The target is an ErfK/YbiS/YcfS/YnhG family protein from Actinomycetes.

Target sequence: MQARLKQIGWFSGEVTSFYGTRTTTAISGFQRKRGFPVTGVADQRTYDRLLSMTRPPTQDELNNVTPQPPATSPGTAKWDADPRCLTGRVICISKTTRSLTWVIDGTAQYSMDVRFGSEAEPTREGVFSITWKKVDVISNLYGSAMPYSMFFSGGQAIHYSADFAANGYNGSSHGCVNVRNMTLLKQLYNTAPVGTKVVVHW

Starting nanobody, numbered sequentially along its chain: EVQLVESGGGLVQPGRSLTLSCAASGFTIIHVLMGWYRQAPGKQRELVAAIYDDDPQYADSVKGRFTISRDNAKNSIYLQMNSLRPEDTALYYCAAALELYSPEWYWGQGTQVTVSS

The two are predicted to dock like this:
């Protein structure tokens, strides 16, 4: 449980077998965000929701081993099909595989690595469309550059992140979908028009 | 309190024009991503057009026929709809994303546009 809460940013301590105040605090925060009764106890509702938002912990996560940046950062991540991605032209974003795949009529064209927001600042899941695009925009909230932005959910966008390129998954966005492969992002940006379907799923 | 109030919908014949307005209150539209969406019966809500600062962008189905614009002094956006077609029949919604990185969309109640001969 602690390792899964750590995956989504609610738990920040070392993963242990001990169910203490850090675990209770993390569960309470998770419950509050979900609109569940805030008890600090992992009831079935809380547990089921946590499982749906996370993956099984790795041995490194269970043993408090800080993940090293990958020795390679491949330009293509493994695609996992979602039924909503099988028709038309779709940008398919999997939180499970941490990948964005350009899909045409159910056939994957290319994939790229992506990084998401934490649970405290989550990337919204669901079906969206690209609303607005710009090569160069500056976030008013954070003052940071957002190269090749494609907005899809209110103020959340797919964009290049130099931080993701430098630090990999040792960090998160503020809710946007960060890309570290500029070449593939530019290709996607030039191909996907405003109105293109975006699916963000587990 | 954030409010978006649409107006200007109605019944028009194919090929005619209509202008929608959206008055915003509770915030200034400056540096806010604003847009128009539409929803036909039995269909998903779909993007029509969006504008940030002076950069309007359009869905392919309306390019060349519709124009989104804004008037900062009136704190309003507009949708000029030309060469209307029956498939443009829908409930049209104004939308705003007040902060970049925030997932929140604010929505108006919508104004009906019906294109019929």
């Amino acid at each position: 449980m602690q390792a899964r809460l750590k995956q989504i940013g609610w738990f920040s301590g070392e993963v242990t077998s001990f169910y203490g105040t850090r675990t209770t605090t993390a569960i309470s925060g998770f419950q509050r965000k979900r609109g569940f009764p805030v008890t600090g106890v992992a009831d079935q509702r809380t547990y089921d929701r946590l499982l749906s938002m996370t993956r099984p912990p790795t041995q490194d996560e269970l043993n408090n081993v800080t993940p090293q940046p990958p020795a390679t950062s491949p330009g293509t991540a493994k695609w996992d099909a979602d039924p909503r991605c099988l028709t038309g032209r779709v940008i398919c974003i999997s939180k499970t595989t941490r990948s964005l795949t350009w899909v045409i009529d159910g056939t994957a064209q290319y994939s790229m690595d992506v990084r998401f927001g934490s649970e405290a600042e989550p990337t919204r899941e669901g079906v969206f469309s690209i609303t607005w695009k710009k090569v160069d925009v500056i976030s008013n909230l954070y003052g940071s550059a957002m190269p090749y932005s494609m907005f899809f959910s209110g103020g959340q966008a797919i964009h290049y992140s130099a931080d993701f390129a430098a630090n990999g998954y040792n960090g998160s966005s503020h809710g946007c979908v960060n890309v570290r492969n500029m070449t593939l992002l530019k290709q996607l940006y030039n191909t996907a028009p405003v109105g293109t379907k975006v699916v963000v799923h587990w | 309190e954030v409010q978006l109030v649409e107006s200007g919908g109605g019944l028009v014949q194919p090929g005619r024009s209509l202008t929608l307005s959206c008055a915003a209150s509770g915030f200034t539209i400056i540096h806010v991503l604003m847009g128009w969406y539409r929803q036909a019966p039995g269909k998903q809500r779909e993007l029509v057009a969006a504008i940030y600062d002076d950069d309007p962008q359009y869905a392919d189905s309306v390019k060349g026929r519709f124009t989104i614009s804004r008037d900062n002094a009136k704190n309003s956006i507009y949708l000029q709809m030309n060469s209307l077609r029956p498939e443009d029949t829908a409930l049209y919604y104004c939308a705003a994303a007040l902060e970049l990185y925030s997932p929140e969309w604010y929505w108006g109640q919508g104004t009906q546009v019906t294109v019929s001969s």

All structures and binding effects here are computed estimates, untested by experiment.

## Trial 1: A97G + L100K

In the binder's CDR3, A97 rests against target G154 and L100 against target F151. The A97G + L100K variant is expected to bind far more weakly than the starting design. No reliable pose emerges. Glycine may loosen the loop, or lysine may bring charge into a hydrophobic contact. The starting sequence remains the working design.

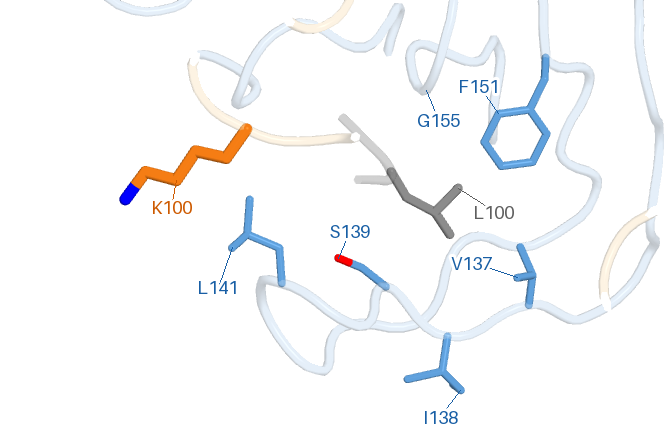
L100K, overlaid on the earlier pose, is shown with the old side chain gray, the new one orange, and target residues including L141 and F151 blue. Each close-up shows one of several predicted models, with close polar atoms joined by dashes; the discussion ignores those that don't recur across predictions.

## Trial 2: L33Q

L33, in CDR1, touches the aromatic rings of target W132 and F151. Predicted affinity following L33Q turns out far lower, and the edit is dropped. The binder cannot be placed with confidence, plausibly because a polar amide is a poor substitute for leucine against these rings.

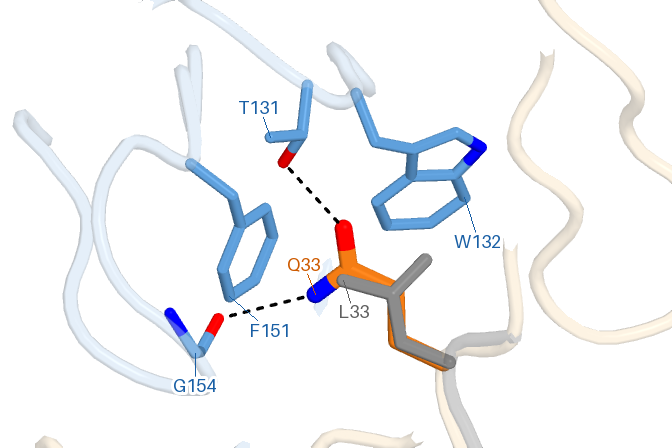
L33Q is shown with target T131, W132, F151 and G154.

## Trial 3: Y52G + P103G

Y52, in CDR2, lies against target W132. P103, in CDR3, touches target R124 and Q156, and its backbone hydrogen-bonds to R124. For Y52G + P103G, computed binding is much lower, so neither edit is kept. The pose is uncertain. Losing the aromatic ring, making two loops more flexible, or both could be responsible.

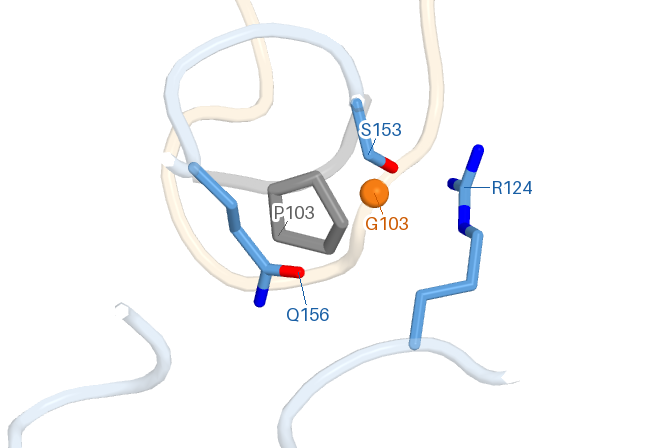
P103G is overlaid on the earlier pose beside target R124, S153 and Q156.

## Trial 4: A97L

This edit enlarges the CDR3 alanine that meets target G154. The A97L variant is predicted to bind far less avidly than the working design, which stands. No dependable pose is found. Since glycine has no side chain, the alanine sits against the target's backbone, where leucine probably lacks room.

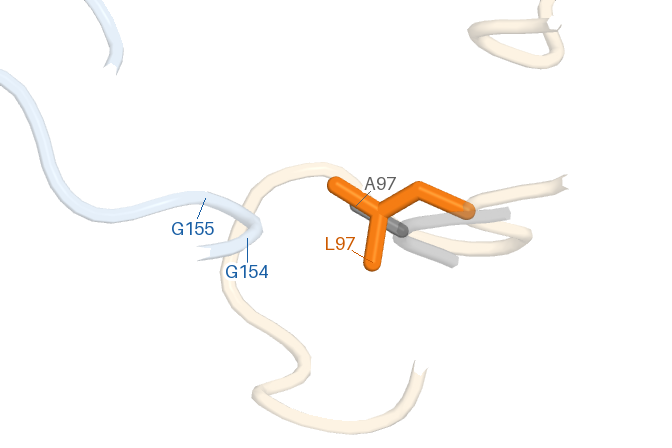
A97L is shown with target G154 and G155.

## Trial 5: E99H

E99, in CDR3, only grazes target L141 and G155. In the model, E99H appears beneficial to binding, and it enters the working design. Histidine is just as peripheral, brushing target N140 and G155, so the contacts do not explain the gain.

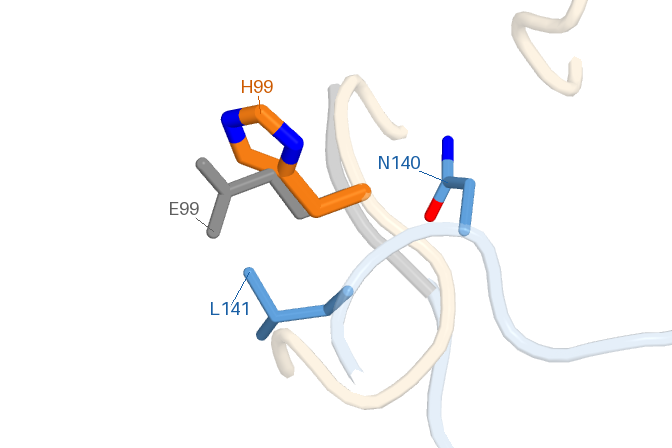
E99H is shown beside target N140 and L141.

## Trial 6: A50I

A50, in CDR2, sets its methyl group against target W132. As far as predicted binding goes, A50I is strongly detrimental, and alanine stays. Isoleucine reaches target T131 as well as W132, while contacts shift elsewhere. Binder Y52 gains target V137, for example, but binder L47 loses target V194 and binder W105 loses T131. The extra bulk may push the binder out of its best fit.

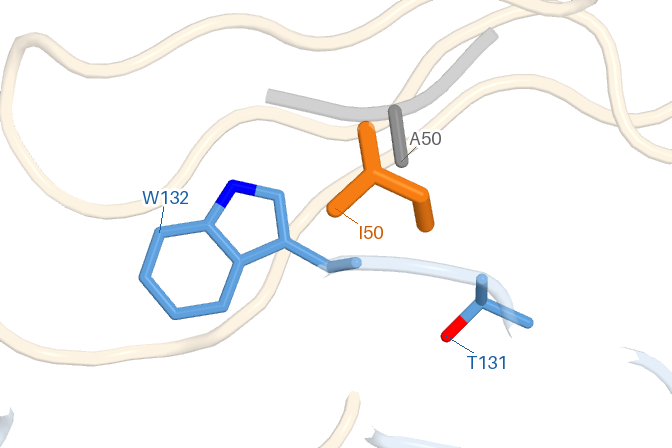
A50I is shown with target T131 and W132.

## Trial 7: A50V

Valine is a smaller step up from the same alanine against target W132. The A50V variant is predicted to show much weaker binding than the working design, and is set aside. Valine also touches target T131 and W132. Binder L33 loses target F151, and binder D55 trades its backbone hydrogen bond to W132 for a side-chain one. Together, the two substitutions suggest that this site cannot comfortably hold a branched side chain.

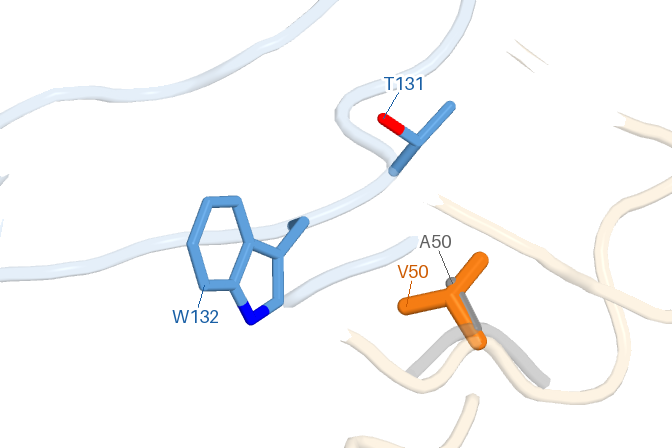
A50V is shown with target T131 and W132.

## Trial 8: H31S + Q57Y

H31, in CDR1, scarcely reaches target N140. Q57, in CDR2, contacts target W132, K133 and V194 and hydrogen-bonds to the K133 backbone. Modeled affinity following H31S + Q57Y turns out far lower, and both edits are discarded. There is no trustworthy pose. Tyrosine may be unable to reproduce glutamine's fit and hydrogen bond, although H31S could contribute.

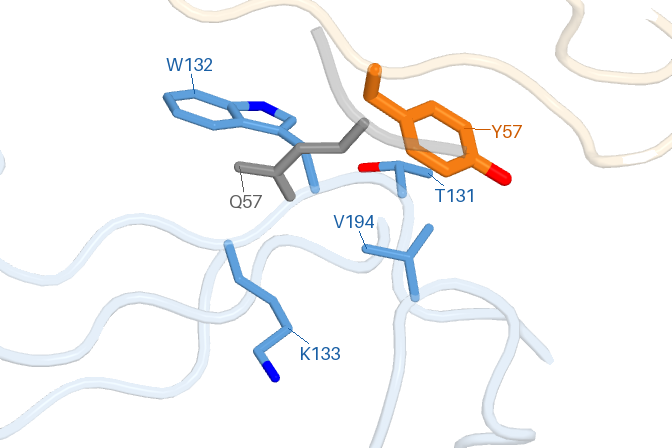
Q57Y is shown among target T131, W132, K133 and V194.

## Trial 9: A59M + P103G

A59, in CDR2, lies at the fringe of target V194, while binder P103 meets target R124 and Q156. For A59M + P103G, predicted binding is higher, and both edits join the working design.

Methionine extends onto target V194 and G195. Binder G103 gives up proline's packing but keeps the backbone hydrogen bond to R124, and it pairs with the backbone of target G155 in place of binder S102. Longer hydrophobic reach and a freed backbone NH may both help, though their effects cannot be separated. Evidently, P103G need not be harmful outside the pairing in trial 3.

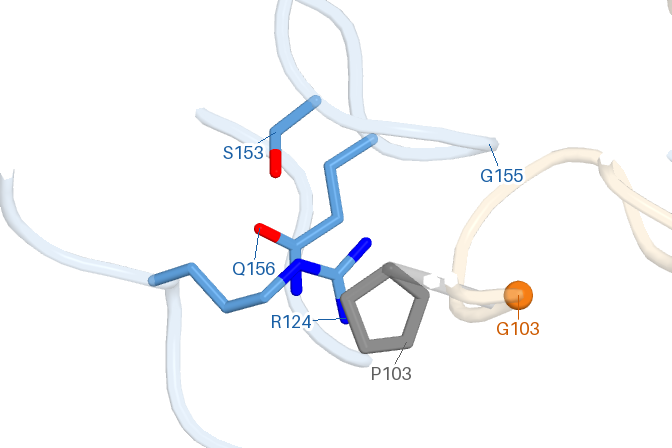
P103G is shown with target R124, S153, G155 and Q156.

## Trial 10: E104D

E104, in CDR3, makes only glancing contact with target R124 and G154. The E104D variant is expected to bind about as well as the working design, so it is not adopted. The shorter aspartate settles against R124 and forms a salt bridge, whose benefit may be offset by the cost of shedding water from both charges.

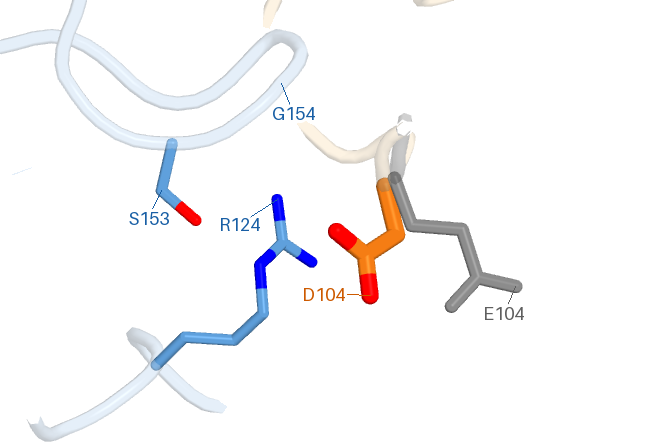
E104D is shown with target R124, S153 and G154.

## Trial 11: Y101G + E104D

Y101, in CDR3, lies among target S139, Y142, M146, H159, S173, H174 and C176. It hydrogen-bonds to target H159 and N178, and backbone to backbone with G155. Binder E104 skims target R124 and G154. Y101G + E104D appears beneficial to modeled binding, and both edits are carried forward.

Binder G101 retains only the G155 bond, while binder S102 regains its own bond to G155 and touches Y142. The aspartate again forms its salt bridge. Because E104D alone is predicted to be neutral, the gain points to Y101G, at least alongside D104. Removing the ring may let the loop's backbone fit the target more comfortably.

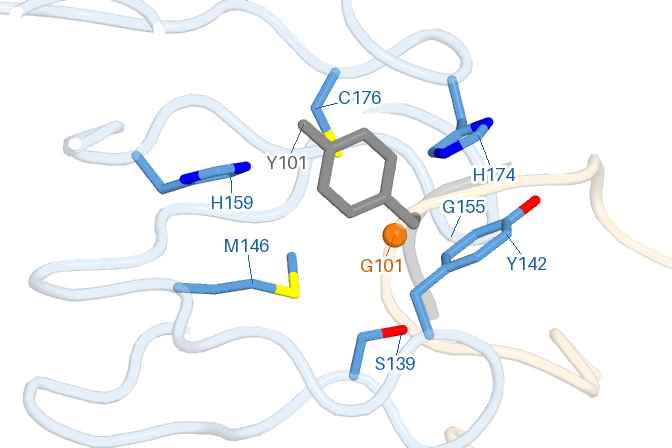
Y101G is shown among target S139, Y142, M146, G155, H159, H174 and C176.

## Trial 12: Q57N + H99E

Binder Q57 touches target W132, K133 and V194 and bonds to the K133 backbone, while binder H99 now rests on target L141. As far as computed binding goes, Q57N + H99E is highly detrimental, and the pair is rejected. Asparagine keeps W132 and V194 but loses K133, probably because it is too short, and binder A50 parts from W132. Glutamate still touches L141 but reverses an earlier favorable edit, so both changes may matter.

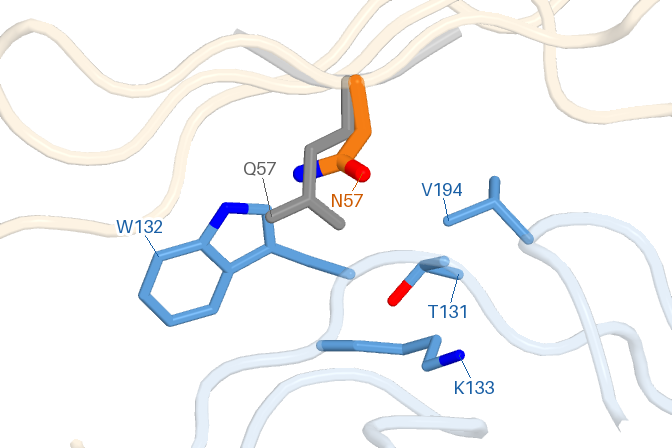
Q57N is shown with target T131, W132, K133 and V194.

## Trial 13: I51H + A97K

I51, in CDR2, has marginal contact with target W132, and binder A97 abuts target G154. The I51H + A97K variant is expected to bind far more weakly than the working design, which is retained. No convincing pose results. Crowding by lysine would agree with A97L, but histidine could also disturb the nanobody's own packing.

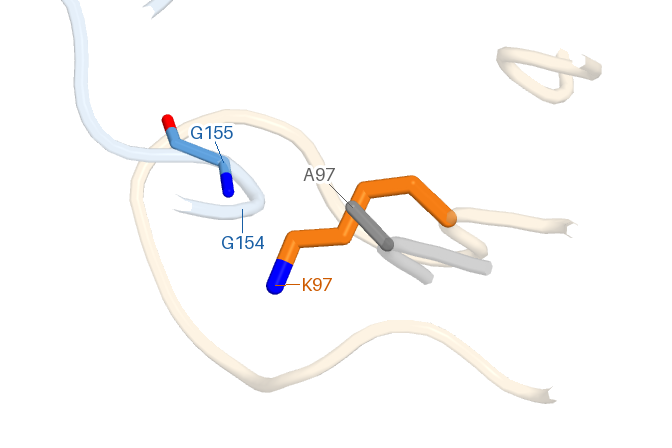
A97K is shown beside target G154 and G155.

## Trial 14: S102T + W105Y

In CDR3, S102 touches target Y142 and pairs with the backbone of target G155, while W105 covers target T131 and G154. Predicted affinity following S102T + W105Y turns out essentially unchanged, and the working design stays as it is. Threonine preserves serine's contacts and adds a hydrogen bond to the backbone of target H174. Tyrosine keeps G154 but loses T131. The two effects may cancel, or each may be small.

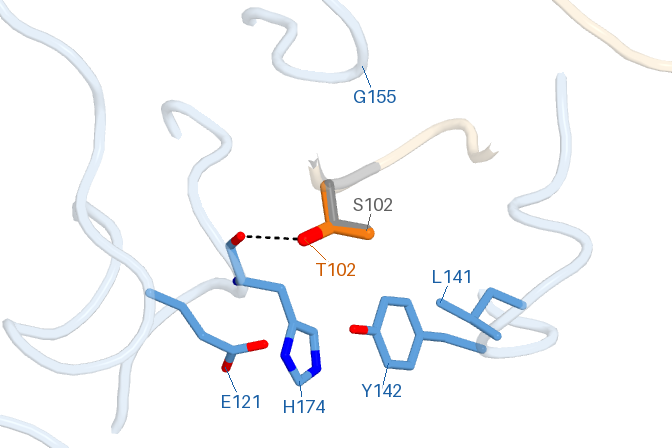
S102T is shown with target residues including Y142, G155 and H174.

## Trial 15: Y52F + D55P

In CDR2, Y52 and D55 both lean on target W132. D55 also hydrogen-bonds to it through the binder's backbone and forms a salt bridge with target K134. For Y52F + D55P, expected binding is much lower, and neither edit is kept.

Phenylalanine still meets W132, but proline hardly does and loses both polar interactions. Binder D54 takes over the salt bridge, while binder M59 leaves target V194 and G195. Proline may reshape the loop, though the missing tyrosine hydroxyl could also matter.

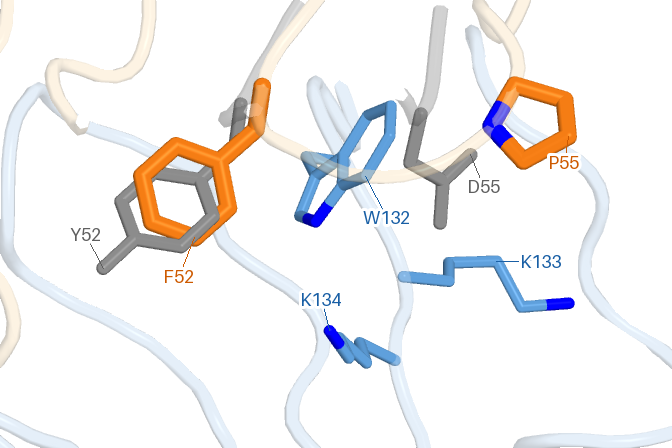
Y52F + D55P is shown with target W132, K133 and K134.

## The resulting design

The best design carries A59M + E99H + Y101G + P103G + E104D and is predicted to bind far better than the starting nanobody.

Final sequence: EVQLVESGGGLVQPGRSLTLSCAASGFTIIHVLMGWYRQAPGKQRELVAAIYDDDPQYMDSVKGRFTISRDNAKNSIYLQMNSLRPEDTALYYCAAALHLGSGDWYWGQGTQVTVSS

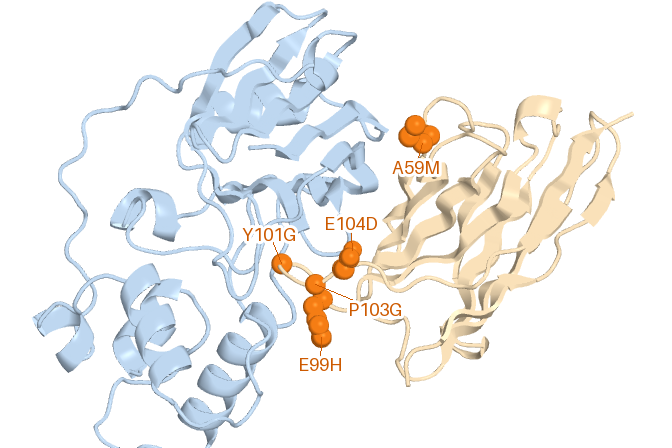
The whole final complex shows the target in pale blue, the binder in pale orange, and side chains that differ from the start as orange spheres.

The predictions favor a binder that surrounds target W132 with a hydrophobic L33, a small A50 and an aromatic residue at 52. Nearby, they favor retaining binder D55 for target K134, binder Q57 for the target's K133 backbone, and binder M59 for target V194 and G195.

In CDR3, they favor alanine at 97, histidine over glutamate at 99, and leucine at 100 against target F151. Glycines at 101 and 103 suit a loop that bonds to target G155 through its backbone, while aspartate at 104 is compatible with target R124 but brings no predicted gain alone.

The clearest things to avoid are added bulk at binder positions 50 and 97 and a polar replacement at 33. Glycine at 52, proline at 55, substitutions at 57 and lysine at 100 are also suspect, though each is seen only alongside another edit.